Mutational analysis of a nanobody designed against a sigma-70 region 4 domain protein

The target was an RNA polymerase sigma-70 region 4 domain-containing protein from Lactobacillaceae, and the binder was a nanobody (VHH) of 125 residues.

Target sequence: MMPNLTYRERMTIQLLRNKRAGLQPSTQQAIANKFGLSKMYVSSIVAEKQHGKKSDEWRKKFVAYAGME

Starting binder sequence: QLQLQESGPGLVKPSETLSLTCTVSGGSVSPDHILWGWIRQPPGKGLEWIGHILVGALTRYNPSLENRVTISVDTSKNQFSLKLSSVTAADTAVYYCARHDLWRSSWVEVNFDYRGQGTLVTVSS

Residues are numbered sequentially along each chain, without an antibody numbering scheme. Nothing was assayed, and every structure and every effect on binding described here is a model's prediction.

The site comprised the target's N-terminal loop, M1 to T6, and the helix that follows it. Binder framework residues I39, L47 and W49 gathered around target M2, while V108 and V110 in CDR3 formed backbone hydrogen bonds with target L5 and P3. CDR2 met the start of the helix, where binder H52 and R60 engaged target E9. Farther along, CDR3 residues L102, W103 and W107 together covered target R10, I13, R17 and R20, and D32 in CDR1 rested against target L16. Each mutation was made in the current lead, the best binder design up to that point, and compared with it.

Step 1. In the L58Y variant, predicted recognition of the target was intact. Leucine at this CDR2 position had rested against target R8, whereas tyrosine lay against the neighboring E9. Elsewhere, binder D32 gained a salt bridge with target R20. These changes brought no clear advantage, and the starting design remained the current lead.

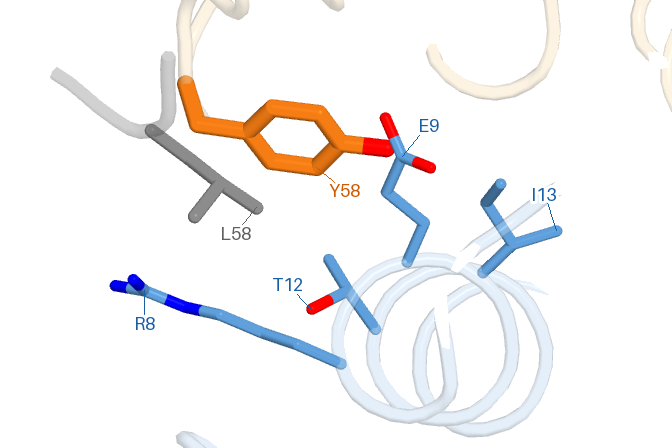
Binder mutation L58Y near target R8, E9, T12 and I13, with the old side chain in gray, the new one in orange and target residues in blue. Only one of the repeated predictions is pictured each time, with dashes for its possible hydrogen bonds; the description keeps to bonds found in a majority of the models.

Step 2. The R60E variant was predicted to engage the target as strongly as the current lead did. The CDR2 arginine had formed a salt bridge with target E9 and a hydrogen bond to the backbone of target N4. Glutamate lost both and placed a negative charge near E9, but it still touched target T6 and E9 and made a hydrogen bond to T6. That bond may have offset part of the cost, or the salt bridge may have contributed little. Arginine was retained.

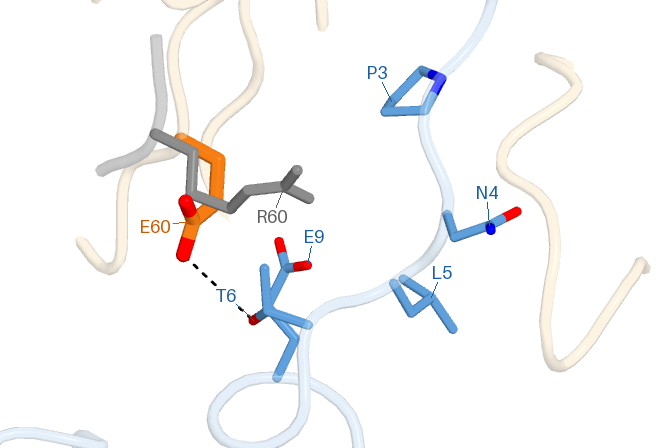
Binder mutation R60E beside target residues P3 to T6 and E9.

Step 3. Variant W103L was classed by the model as affinity-preserving. Leucine kept the CDR3 tryptophan's contacts with target R17 and R20, reached target I13 and made a backbone hydrogen bond to R17. Binder W107 also gained a backbone hydrogen bond to target R10, and binder F112 met target M2. A smaller hydrophobic side chain therefore seemed adequate here, but the added contacts gave no net gain, and the mutation was set aside.

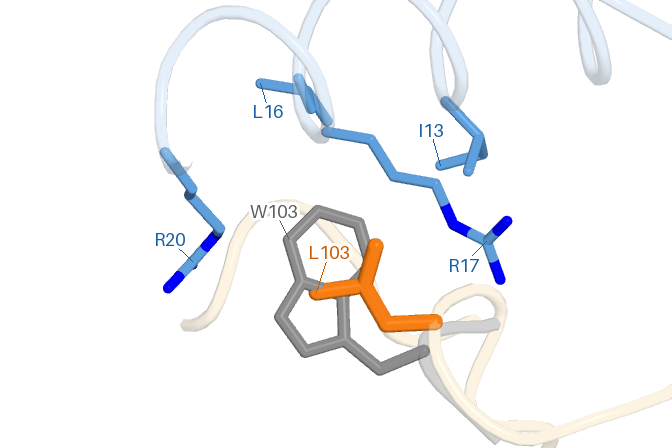
Binder mutation W103L with target I13, L16, R17 and R20.

Step 4. The L102Y variant, built from the current lead, was modeled as neither a stronger nor a weaker binder. In CDR3, leucine had touched target L5 and I13, and its backbone had hydrogen-bonded to target R17. Tyrosine kept only the I13 contact, which suggested that the other interactions were dispensable while that hydrophobic residue stayed covered. Leucine remained in place.

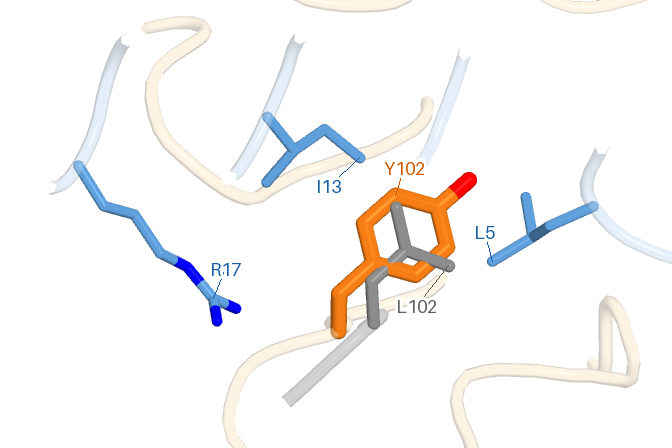
Binder mutation L102Y near target L5, I13 and R17, with the old binder superimposed on the new pose.

Step 5. When the L58W variant was compared with the current lead, its predicted binding was judged equivalent. Tryptophan preserved leucine's contact with target R8 and spread onto E9 and T12 of the same helix. Covering more of this largely polar surface was apparently not enough to help, and the current lead was unchanged.

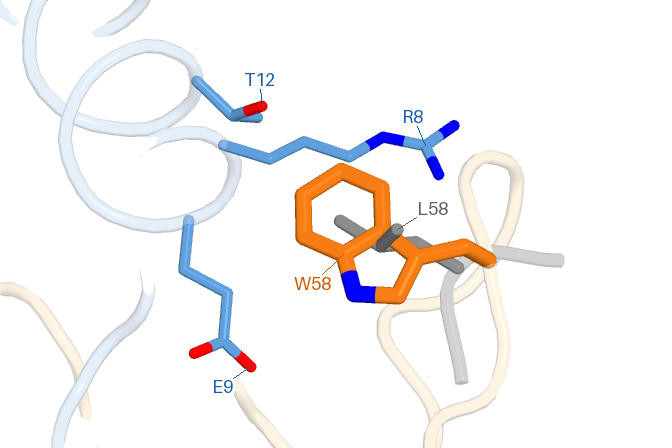
Binder mutation L58W alongside target R8, E9 and T12.

Step 6. L58F was predicted to enhance affinity for the target relative to the current lead. Phenylalanine left target R8 and lay across E9, T12 and I13. Binder D32 exchanged its contact with target L16 for a salt bridge with R20, and binder L102 lost touch with target L5. The same salt bridge had appeared with L58Y without benefit, so it was unlikely to be the sole cause. More plausibly, the ring profited from reaching the hydrophobic target I13, which leucine, tyrosine and tryptophan at this position had not done. The L58F variant became the current lead.

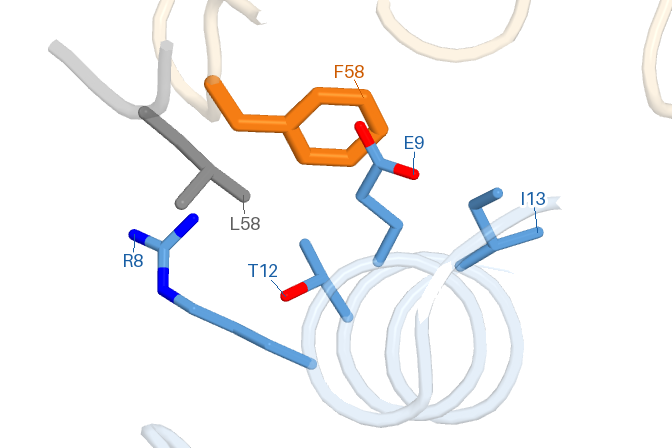
Binder mutation L58F with target R8, E9, T12 and I13.

Step 7. In the H33L variant, predicted recognition of the target was far better. The CDR1 histidine had only grazed target R20. Leucine settled among target I13, L16, R17 and R20, and binder D32 gained a backbone hydrogen bond to R20. Residues spaced three or four apart share a face of a helix, and on this face the aliphatic side chains and the hydrocarbon stems of the arginines offered a nonpolar patch. Burial of that patch probably accounted for the large gain. H33L was carried forward with L58F.

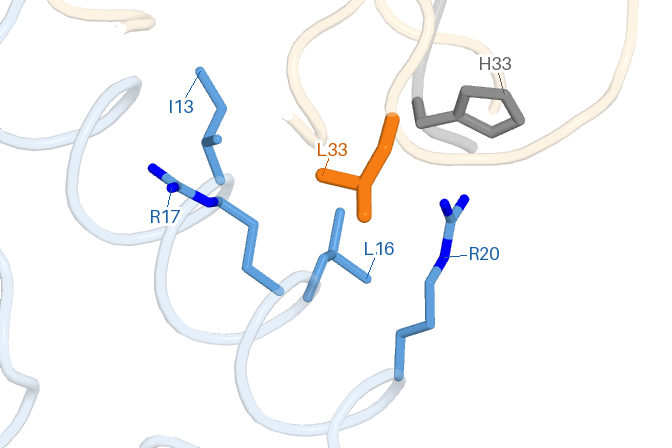
Binder mutation H33L beside target I13, L16, R17 and R20.

Step 8. The W107R variant was expected to engage the target as strongly as the current lead did. The CDR3 tryptophan had lain against target R10, I13 and R17, whereas arginine merely brushed target L5. Binder D32, L33 and W103 also lost interactions with target R20, L16 and R17, respectively. Meanwhile, binder V108 gained contacts with target N4 and R10 and recovered a backbone hydrogen bond with L5 that had lapsed since the start. This adjustment may have compensated, although the contacts did not fully explain the tolerance. Tryptophan was kept.

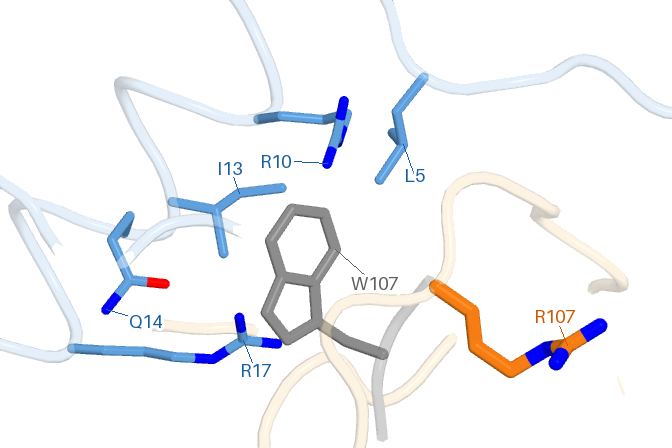
Binder mutation W107R with target L5, R10, I13, Q14 and R17.

Step 9. The L33F variant, built from the current lead, was modeled as the weaker binder. Phenylalanine touched the same target residues as leucine, namely I13, L16, R17 and R20, but the backbone hydrogen bond from binder D32 to target R20 disappeared. The larger, rigid ring may have fitted the patch less well and displaced CDR1. Shape seemed to matter here as well as hydrophobicity, and leucine was retained.

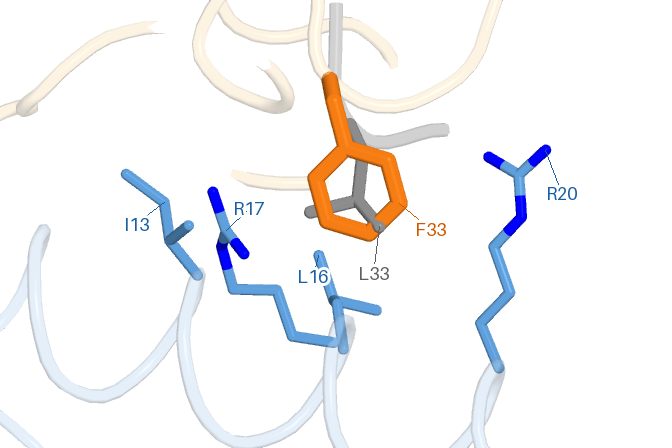
Binder mutation L33F near target I13, L16, R17 and R20.

Step 10. Set against the current lead, the V110I variant was judged equivalent in computed binding. Both valine and isoleucine at this CDR3 position rested on target L5, so the extra carbon found no new partner. Binder W107 lost its contact with target I13 without evident cost. The mutation was not adopted.

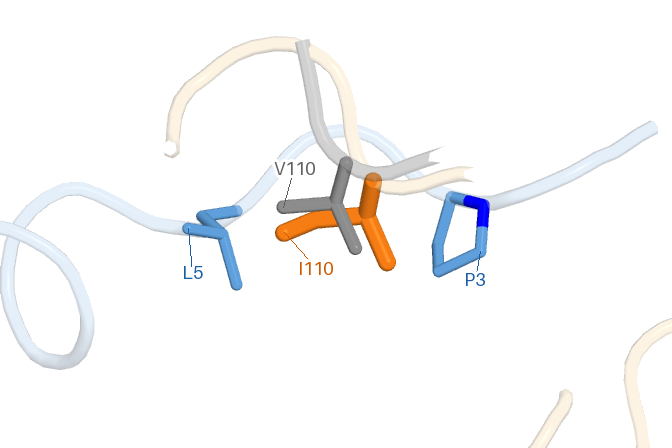
Binder mutation V110I next to target P3 and L5.

Step 11. P31D, compared with the current lead, was predicted to enhance affinity. Proline at this CDR1 position had made no persistent contact with the target, whereas aspartate formed a salt bridge with target R20. Binder W103 gained a backbone hydrogen bond to target R17, while binder D32 lost its backbone bond to R20. An added negative charge beside this arginine-rich stretch was the likeliest explanation, though removing proline's constraint on the loop may also have helped. The current lead now carried P31D/H33L/L58F.

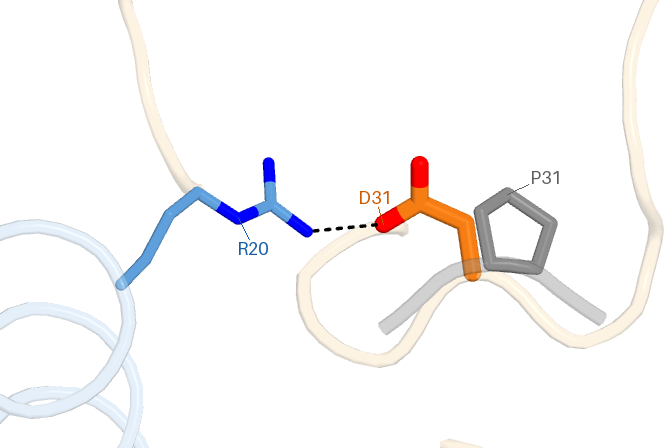
Binder mutation P31D with target R20.

Step 12. In the H100W variant, modeled recognition of the target was unchanged. The CDR3 histidine had lacked a stable partner on the target, and tryptophan reached target L5. Binder S105, V108 and V110 gained interactions with target R17, N4 and P3, respectively, while binder L47 and W107 lost touch with target M2 and I13, and binder W103 lost its hydrogen bond to R17. The bulky ring appeared to redistribute contacts without improving the overall fit, and histidine stayed.

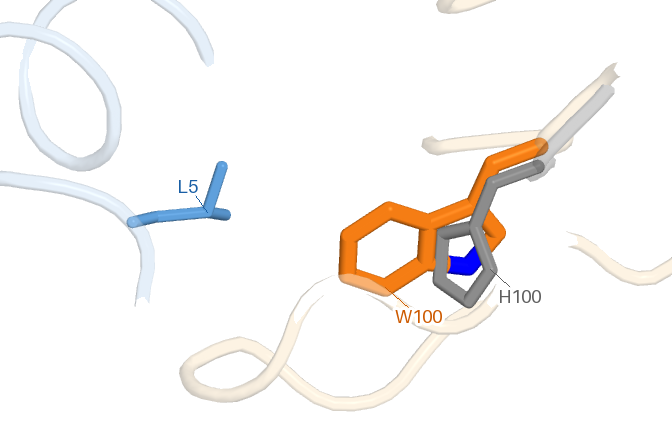
Binder mutation H100W beside target L5.

Step 13. The W107S variant was predicted to bind as strongly as the current lead. By this stage the tryptophan spanned target L5, R10, I13, Q14, R17 and M68, and serine kept only a glancing contact with L5. Among other shifts, binder V108 and V110 met target R10 and P3, and binder S105 replaced W103 as a backbone hydrogen-bond partner of target R17. Together with W107R, this suggested that a side chain can cover a broad surface and still be replaceable, perhaps because the surrounding loop adjusts. The current lead stood.

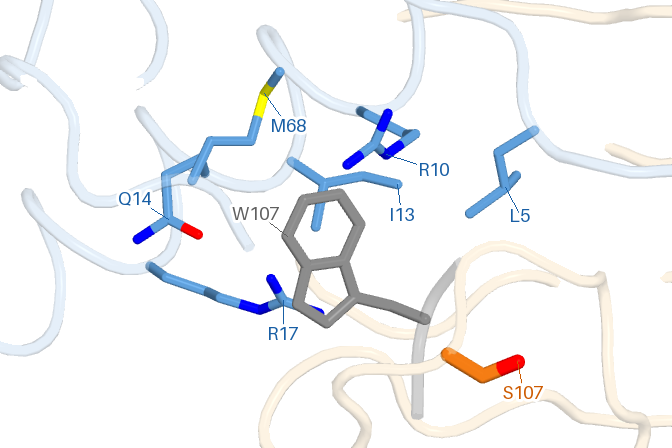
Binder mutation W107S with target L5, R10, I13, Q14, R17 and M68.

Step 14. Variant L102K was classed by the model as affinity-lowering. Leucine had covered target I13 and made a backbone hydrogen bond to target R17, but lysine held no lasting contact. Binder W107 came away from both of those residues, and binder W103 left target R20 while gaining I13. New contacts from binder V108 and V110 did not make up the loss. Since tyrosine had been tolerated, the likely difficulty was a positive charge facing a hydrophobic spot flanked by arginines. Leucine was kept.

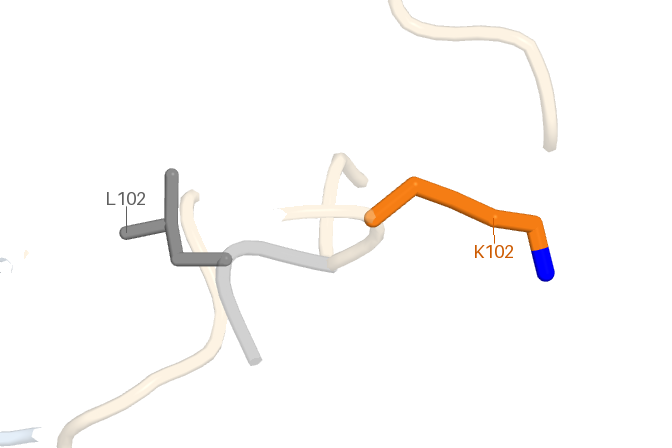
Binder mutation L102K, with the old binder superimposed on the new pose.

Step 15. The V110D variant, derived from the current lead, was computed to be neither stronger nor weaker toward the target. Aspartate gave up valine's contact with target L5 and formed a backbone-to-backbone hydrogen bond with target M2. Binder framework residues I39 and L47 lost their packing against M2, while binder H100 and N111 met target M2 and M1, and the backbone of binder S105 bonded to target R17. The target's N-terminal loop seemed able to settle in more than one way, which could explain why a charge was tolerated. Valine was retained.

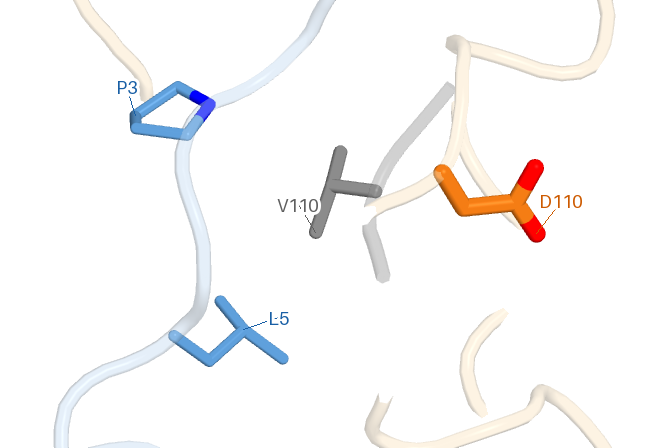
Binder mutation V110D near target P3 and L5.

Step 16. When the L33D variant was compared with the current lead, its predicted binding was judged far worse. Leucine's contacts with target L16, R17 and R20 gave way to a salt bridge with R20. Binder D31 lost its own bridge to that arginine, and binder W103 lost its backbone hydrogen bond to target R17. Aspartate thus appeared to uncover the nonpolar patch while merely taking over a neighbor's partner. A charge that had helped at position 31 was costly two residues away, and the mutation was rejected.

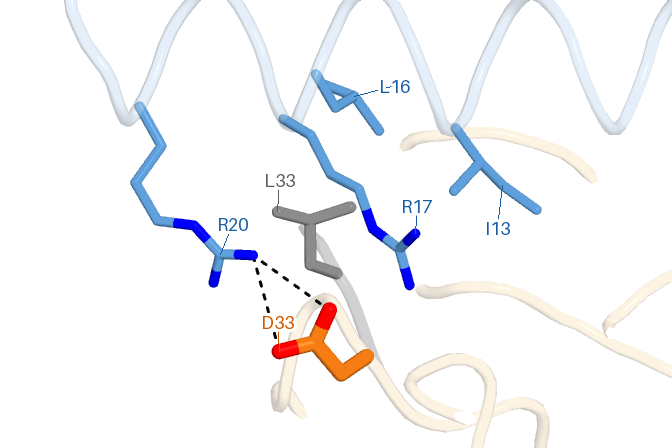
Binder mutation L33D with target I13, L16, R17 and R20.

Step 17. V108L was predicted to preserve the affinity of the current lead. Valine at this CDR3 position only skimmed target R10, and leucine did the same. With so little of either side chain engaged, a conservative change probably had little to act on. It was not carried forward.

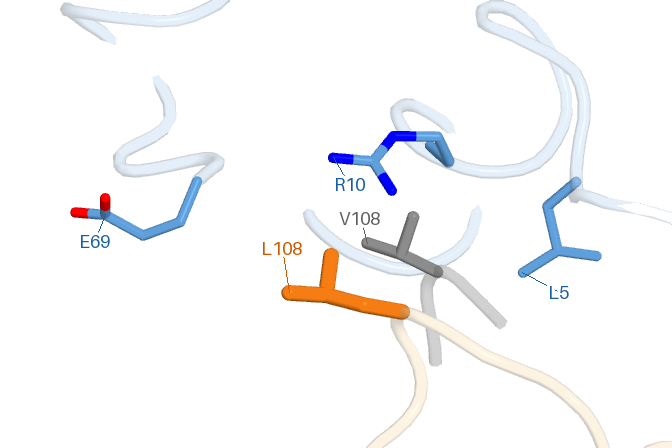
Binder mutation V108L near target L5, R10 and E69.

The best design of the series was P31D/H33L/L58F. It ranked far above the starting design in predicted binding, and its interface was modeled with confidence.

Final binder sequence: QLQLQESGPGLVKPSETLSLTCTVSGGSVSDDLILWGWIRQPPGKGLEWIGHILVGAFTRYNPSLENRVTISVDTSKNQFSLKLSSVTAADTAVYYCARHDLWRSSWVEVNFDYRGQGTLVTVSS

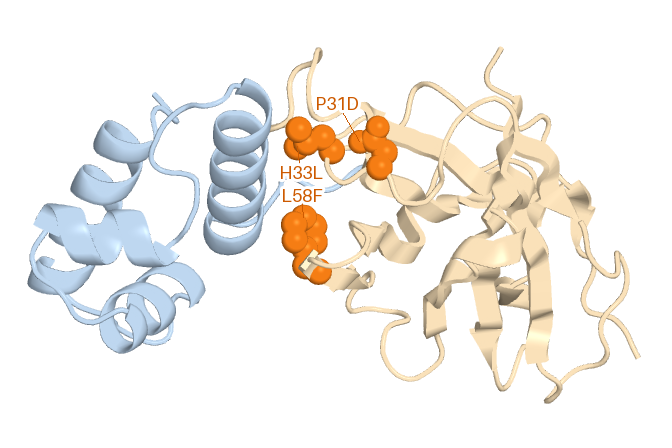
The whole final complex, with the target in pale blue, the binder in pale orange and the side chains that differ from the start as orange spheres.

Taken together, the predictions favored a binder that covered the nonpolar face of the target helix with well-fitted hydrophobic side chains and placed negative charge at its edge. Binder position 33 mattered most, with leucine against target L16, R17 and R20. Position 58 did best with phenylalanine reaching target I13, and position 102 accepted leucine or tyrosine over that same residue. Aspartate was favored at binder position 31, where it joined D32 in pairing with target R20. Binder positions 60, 100, 103, 107, 108 and 110 tolerated the replacements tried, while binder H52 and the framework residues around target M2 went untested. The choices to avoid, according to the predictions, were histidine, phenylalanine or aspartate at position 33 and lysine at position 102.